# Fitting a minibinder to the surface of RecX

How should a small protein meet a surface where acidic, polar and hydrophobic side chains lie close together? Covering nonpolar groups is generally favorable, but covering polar ones strips them of water, a cost that new interactions must repay. This site on the regulatory protein RecX from Flavobacteriia poses that problem for a helical minibinder of 70 residues.

Target sequence: MKDVFTIKEAIQKIEHYCAYQERCHQEVEQKLRNMKMDSDEIDHIIAHLINENFLNEERFACSFARGKHRIKHWGKIRITNELKFRGINQTLINIALKEISQEEYYSTFDTLANRNWESIMEKNALKKRKKFCDFMLRRGFESNLIYDKVCELENNNTK

Starting binder sequence: SPSEEQDAEDEALLESLLENDPAFADFARALARKFAAQMGPVQIYEFLKQLAKLYARGVDLSKYLEGEDD

Folding the sequences together gives this model.
Amino acid sequence: MKDVFTIKEAIQKIEHYCAYQERCHQEVEQKLRNMKMDSDEIDHIIAHLINENFLNEERFACSFARGKHRIKHWGKIRITNELKFRGINQTLINIALKEISQEEYYSTFDTLANRNWESIMEKNALKKRKKFCDFMLRRGFESNLIYDKVCELENNNTK
Amino acid sequence: SPSEEQDAEDEALLESLLENDPAFADFARALARKFAAQMGPVQIYEFLKQLAKLYARGVDLSKYLEGEDD
């Protein structure tokens, strides 16, 4: 069942939507379209939300990058692709990735890589390597980091 | 992608207004001063892209400078 919202009612609801968590423009626009706001009304409401500090794509992108890396252990490639999918431009993506220090990134990478490697129950070295690389690539880590780590991990196994 | 096309259109509009519309250029400068403590320069630029769309349709932007004297 579709509700008919006045622009004032839509603004009140969308302010709550933004207050609950950081939002990107794309998802706010979609929410407003579902409330049957037209293109002109959406543009007015977006400007209002930015003016009142309910909406800030830079704040969204930075929060997204930090949260996905710290909680989900995503690498920068996956974070970048997911932000692009949400309509975040490359300038904002570059800013967001700076929220993850180099030290934090490599520490997370090493911890995740060591845990995953030790959890793989493959006796065949090539199968173990493939499972490890597939996992780390899916998490969005850079292939050069992954391949160097494999070399390190395989040398440790020969002891 | 549609998002990248829309962003390019929004940016082209803003750049055209900043170059060719002195009233909008004055507004943009005042807006940047007002929000300098609240937003980084990239976010101010994104806000200006949004406001450029409203301006191009004849919307009065004076409400966005309330409390700002020049």

All structures and binding outcomes here are computed rather than measured. Each mutant is made from, and compared with, the best binder so far, called the reference. Mutations always belong to the binder.

## Helix 3 and the center of the site

Relative to the starting design, is the Q50V mutant a tighter or a looser binder of RecX?

Result: Far tighter, by prediction. Q50, on the binder's helix 3, hydrogen-bonds to the backbone of target D43 and lies against I46, A47 and I50. Valine gives up that bond and the I50 contact, nestling against target D43, I46 and A47. A compact nonpolar side chain probably suits this largely hydrophobic patch better than an amide that must shed water. Q50V becomes the reference.

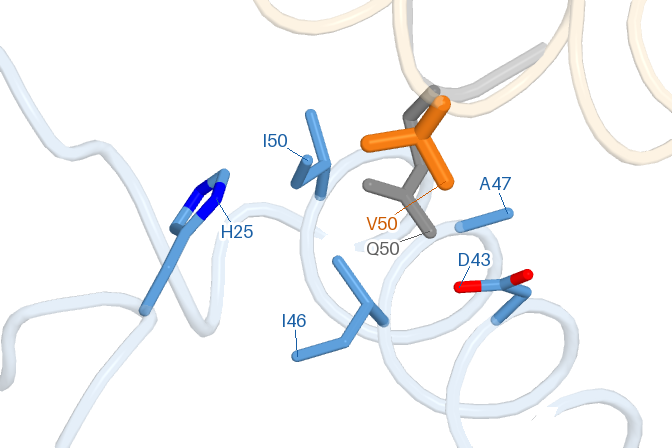
Q50V, with the old side chain in gray, the new one in orange, and target residues including D43, I46, A47 and I50 in blue. These views use one predicted model apiece and draw its polar contacts as dashes; the description keeps to bonds found in a majority of the models.

Does Q43Y leave the design binding better or worse than the reference?

Result: Neither; predicted binding looks about equal. Q43, on helix 3, rests against target N56 and hydrogen-bonds to the backbone of E57 and E58. Tyrosine keeps the E57 bond, trades the E58 bond for one to target H25, and covers more surface, including I50. Nearby, binder E46 loses its contacts with target E57 and L92. Gains and losses seem to cancel, and Q43 stays.

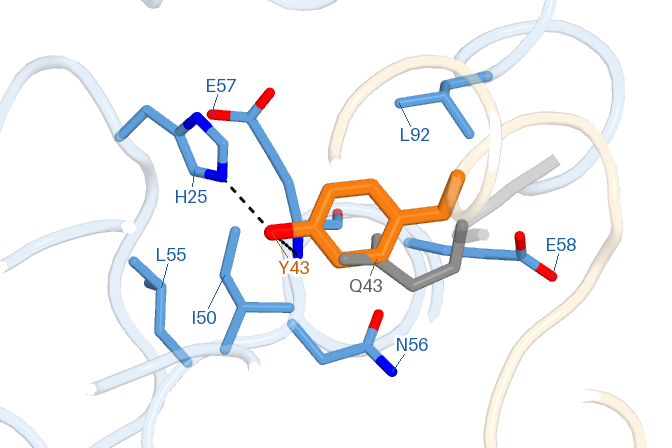
Q43Y among target H25, I50, N56, E57 and E58.

Would K53H disrupt binding to the target?

Result: Yes, modelled binding is badly disrupted. K53, on helix 3, lies against target D43 and forms a salt bridge with it, whereas histidine only grazes that residue. Shorter and mostly uncharged at neutral pH, histidine is probably a poor partner for the carboxylate.

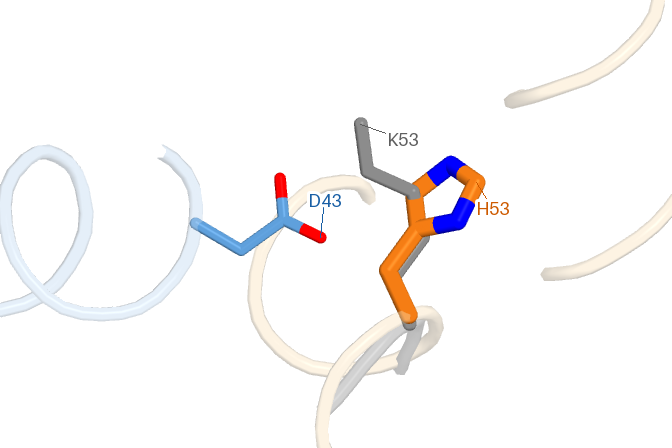
K53H beside target D43.

Would V50L be a step backward for this binder?

Result: Yes, predicted binding worsens. Leucine meets the same target residues as valine: D43, I46 and A47. The changes appear elsewhere, as binder V42 leaves target L92 and I95 for N89, and binder Q43 rearranges its contacts. The larger side chain may shift how helix 3 sits, suggesting that size matters here along with hydrophobicity. V50 stays.

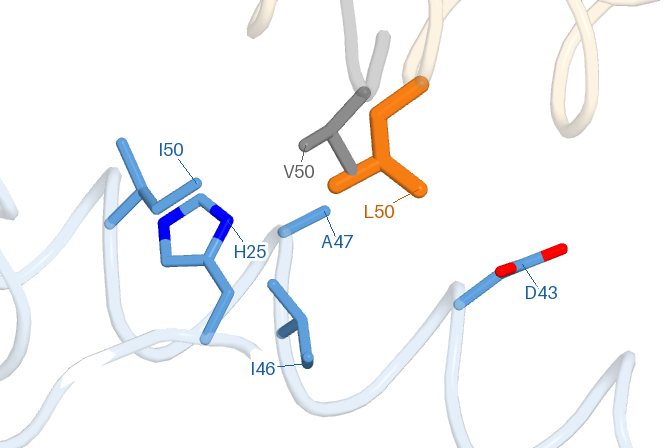
V50L facing target D43, I46 and A47.

## The amino terminus, the end of helix 3 and helix 4

Would the S3D mutant bind more weakly than the reference, or more strongly?

Result: More weakly, the prediction suggests. S3, on helix 1, hydrogen-bonds to target Q26 in the starting design but only brushes target G87 in the reference. Aspartate finds no lasting partner, and binder E46 loses its packing against target L92. These small changes do not clearly explain the decline.

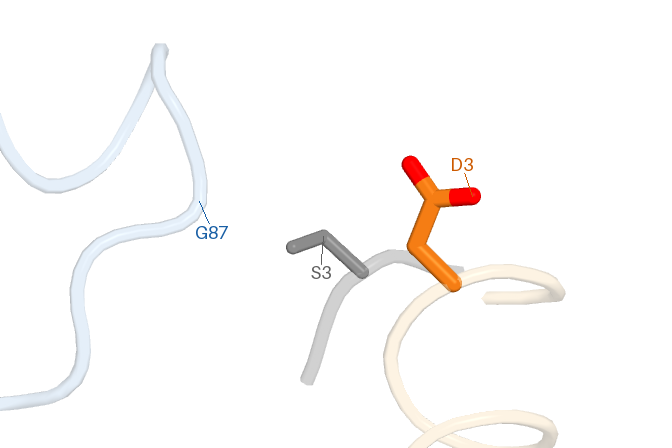
S3D near target G87.

Does R57Y help, hurt or make no difference?

Result: It is predicted to hurt greatly. R57, at the end of helix 3, forms salt bridges with target D40 and D43. With tyrosine, the binder cannot be placed reliably on the target, so no new contacts can be described. The likely problem is that a neutral ring cannot replace a positive charge shared between neighboring carboxylates.

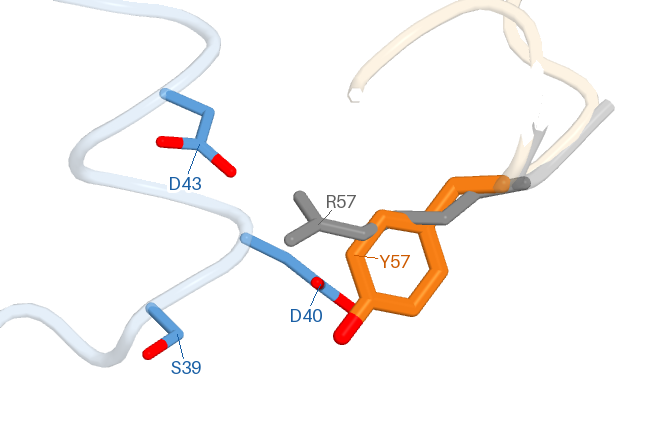
R57Y laid onto the reference pose, with target S39, D40 and D43.

Is the Y64Q mutant a tighter or a looser binder than the reference?

Result: Much looser, as computed. Y64 reaches from helix 4 to lie against target A47 and N51. The glutamine mutant has no dependable modelled position on RecX. A broad, rigid ring plausibly covers this part of the target helix in a way that a flexible amide cannot.

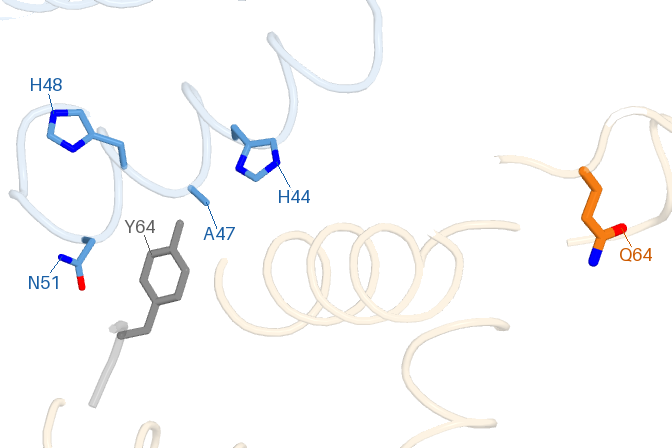
Y64Q superimposed on the reference pose, with target H44, A47, H48 and N51.

## Helix 2 and the adjoining loop

Does M39V leave binding better or worse?

Result: Far worse, in the prediction. M39, in the loop before helix 3, lightly touches target I50 in the reference. Valine instead skims target N56, and binder Q43 loses its bond to the backbone of target E58. A short, branched residue may reshape the loop, though the contacts alone do not account for so large an effect.

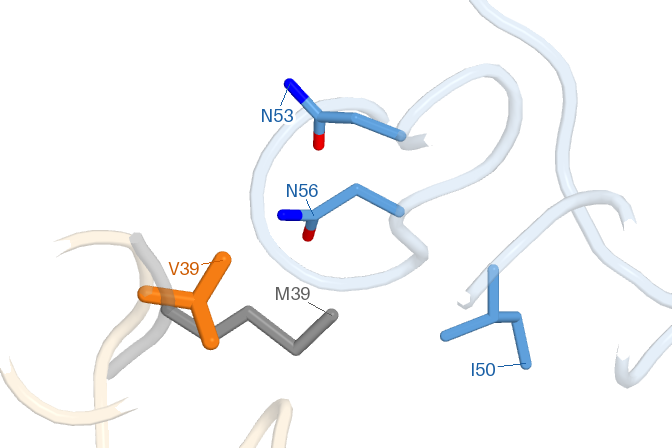
M39V with target I50, N53 and N56.

Would K34I disrupt binding?

Result: Yes, severe disruption is predicted. K34, on helix 2, just reaches target N51, while isoleucine makes no consistent contact. Binder V42, Q43 and E46 also lose contacts with target I95, E58 and L92, respectively. This spread hints at an indirect effect on how the binder sits, but the cause is uncertain.

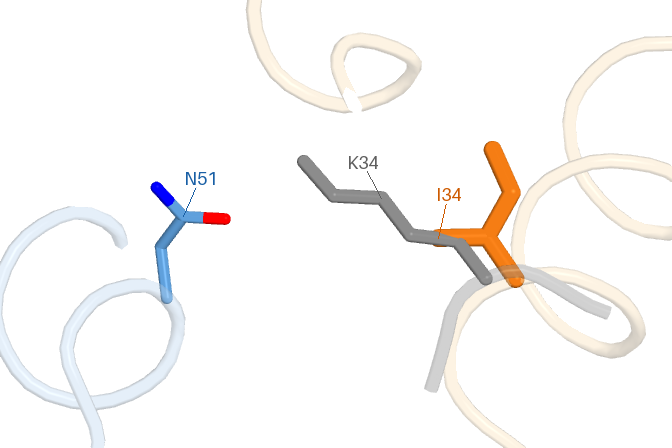
K34I near target N51.

Would L31V be a step backward?

Result: Yes, computed binding worsens sharply. Neither leucine nor valine at this helix 2 position keeps in touch with RecX, so interface contacts offer no explanation. One possibility is that leucine supports the binder's own fold, since valine is smaller and less suited to a helix.

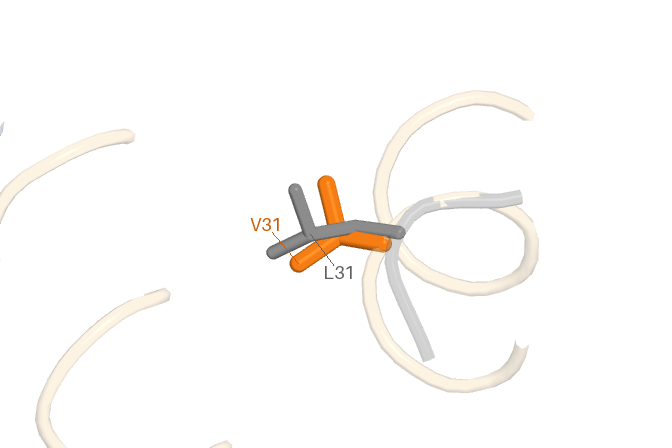
L31V, with no target residue close enough to be drawn.

## The binding face of helix 3

Would the R57L mutant bind more weakly than the reference, or more strongly?

Result: Much more weakly, by prediction. Leucine cannot form arginine's salt bridges with target D40 and D43, and no trustworthy arrangement of the complex emerges. An aromatic and an aliphatic replacement both fare poorly, which points to arginine's charge and reach as the useful features.

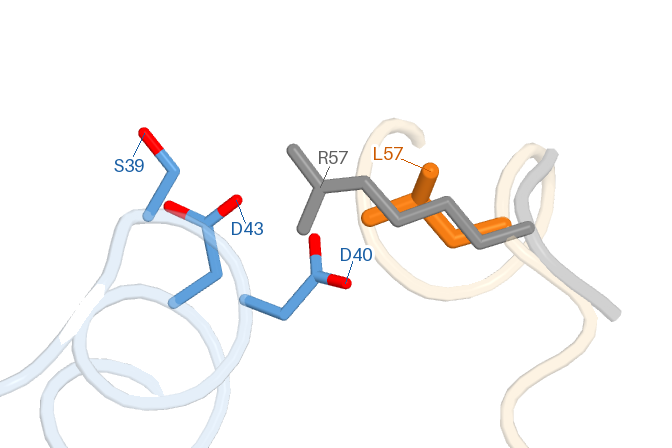
R57L overlaid on the reference pose, with target S39, D40 and D43.

Is Q43F helpful, harmful or neutral?

Result: Very harmful to predicted binding. Phenylalanine lies against target I50, N56, E57 and E58 but cannot make glutamine's hydrogen bonds to the target backbone. Binder E46 also loses target L92, as it does with Q43Y. Tyrosine differs from phenylalanine only by a hydroxyl yet roughly matches the reference, so hydrogen bonding appears to be what this position needs.

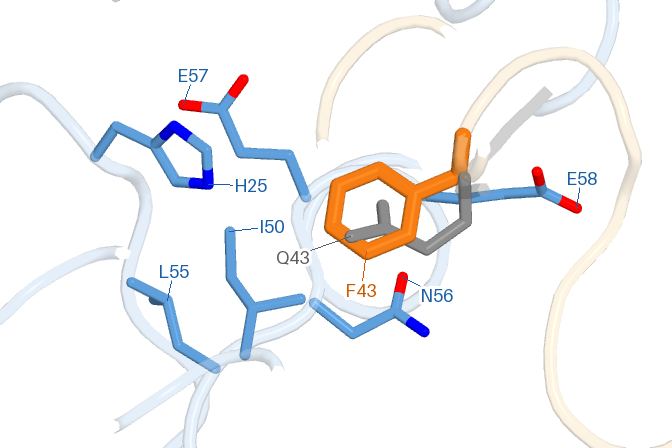
Q43F among target H25, I50, N56, E57 and E58.

Relative to the reference, is the V50D mutant tighter or looser?

Result: It is expected to be far looser. Valine fits against target D43, I46 and A47, whereas the aspartate mutant has no convincing placement. In the reference arrangement, its carboxylate would face a nonpolar patch beside the target's own acidic D43, probably adding charge repulsion to the cost of losing water.

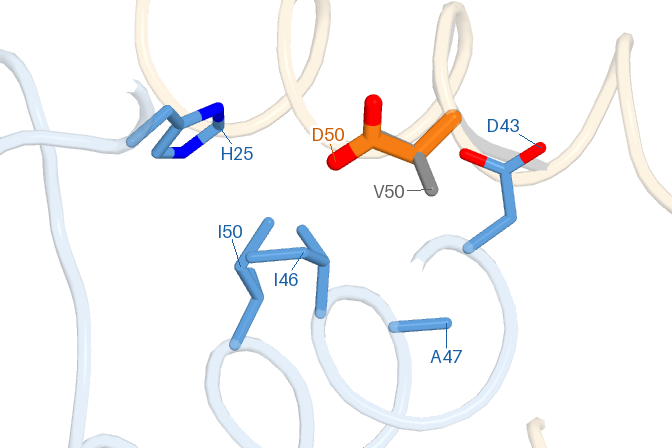
V50D laid onto the reference pose, with target D43, I46, A47 and I50.

## Around target N51, A47 and N89

Does F35K leave the design binding better or worse than the reference?

Result: Better, as modelled. F35, on helix 2, rests against target N51. Lysine hydrogen-bonds to both the side chain and the backbone of that asparagine, although binder Q43 loses its bond to the backbone of target E58. A hydrogen-bond donor seems to suit this polar spot better than a nonpolar ring. The reference is now Q50V+F35K.

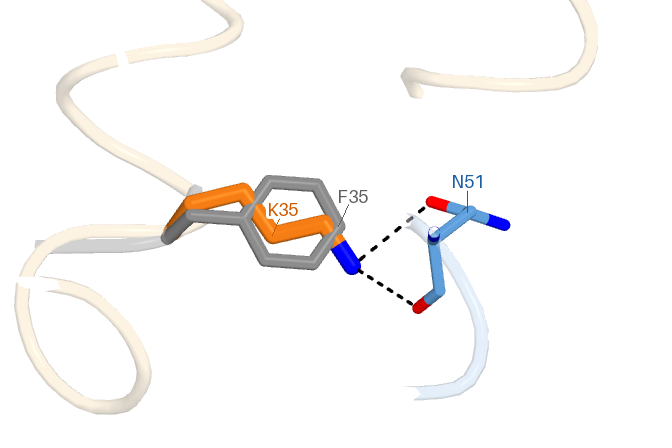
F35K beside target N51.

Would K49Y disrupt binding to RecX?

Result: Yes, predicted binding suffers heavily. K49, on helix 3, makes glancing contact with target N89, which tyrosine does not maintain. Binder Q43 trades its bond to the backbone of target E57 for one to N56, and binder V42 loses target I95. The harm may come indirectly, through these shifts at the start of the helix.

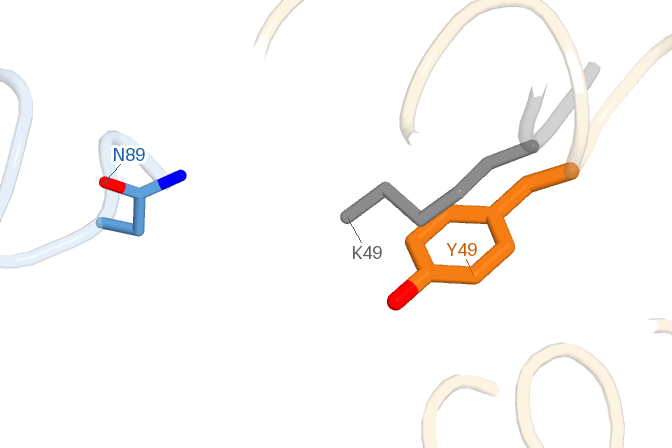
K49Y near target N89.

Would K35T be a step backward for this binder?

Result: Yes, binding is expected to worsen. Threonine loses lysine's hydrogen bonds to target N51 and finds no stable contact in their place. It can donate a hydrogen bond but is probably too short to span the gap, so polarity alone seems insufficient. K35 stays.

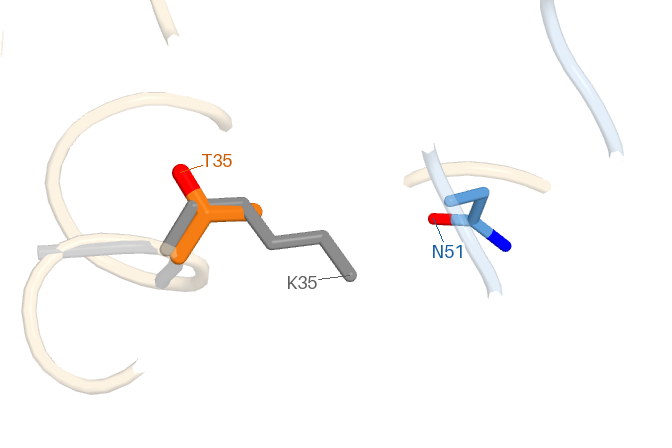
K35T with target N51.

Would the L51V mutant bind more weakly or more strongly?

Result: More weakly, according to the prediction. Binder L51, on helix 3, grazes target A47, and valine loses that touch. Binding is computed to decline even though binder K35 gains packing against target N51 and binder Q43 regains its bond to target E58. The contacts explain little here; leucine may help hold the binder's helices together.

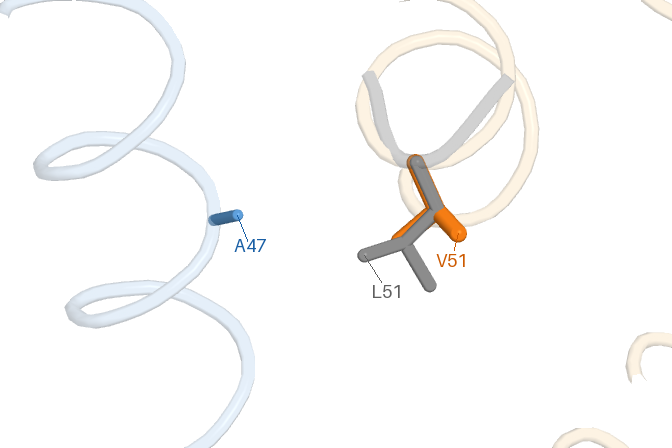
L51V near target A47.

Does E46I help, hurt or make no difference?

Result: It helps predicted binding. E46, on helix 3, hydrogen-bonds to target N89 and leans on L92, but also puts a negative charge near target E57. Isoleucine only brushes target H25, E57, N89 and L92. Binder Q43 recovers its bond to the backbone of target E58, while binder V42 loses target I95. Since the new side chain touches so lightly, relief of charge repulsion is the likeliest reason for the gain. E46I is carried forward.

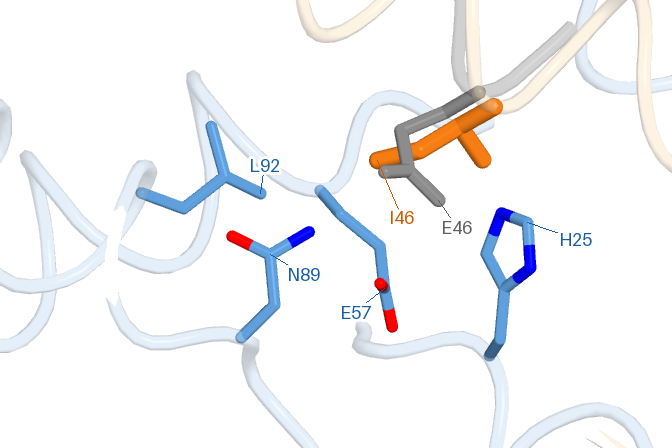
E46I among target H25, E57, N89 and L92.

## The whole interface

The best design overall is Q50V+F35K+E46I. It is predicted to bind far better than the starting design, and its interface is modelled with confidence.

Final binder sequence: SPSEEQDAEDEALLESLLENDPAFADFARALARKKAAQMGPVQIYIFLKVLAKLYARGVDLSKYLEGEDD

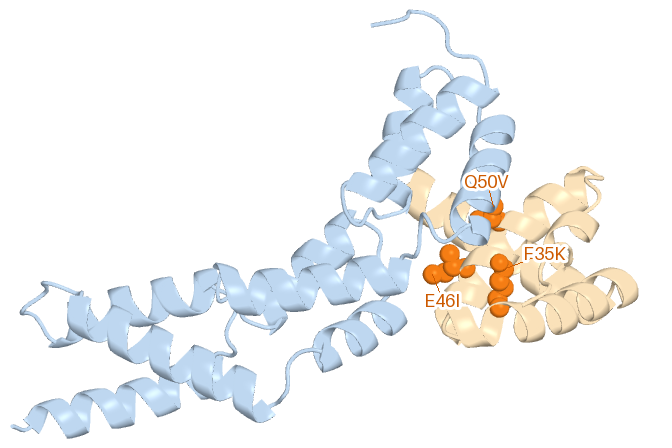
The final complex, with RecX in pale blue, the binder in pale orange, and the side chains changed by Q50V+F35K+E46I as orange spheres.

What does this target want from a binder? The predictions favor a nonpolar center bordered by well-matched polar groups, carried mainly by helix 3. Binder F47, V50 and L54, together with Y64 from helix 4, cover the target helix from D43 to N51, while binder V42 meets target T91 and L92. Position 50 does best with a compact hydrophobic side chain, valine outranking leucine, glutamine and aspartate. At position 64, the aromatic ring is favored over an amide.

Around that center, the predictions favor long, positive side chains at binder positions 53 and 57, facing the acidic patch of target D40 and D43. Position 43 calls for a group that can hydrogen-bond to the target backbone around E57, as glutamine and tyrosine do. Position 35 calls for a donor long enough to reach target N51, such as lysine.

The predictions argue against acidic residues at binder positions 46 and 50, close to the target's own carboxylates, and against trading salt bridges for neutral bulk. They also favor keeping binder S3, L31, K34, M39, K49 and L51: although these mostly touch RecX lightly or not at all, the replacement tried at each weakens modelled binding.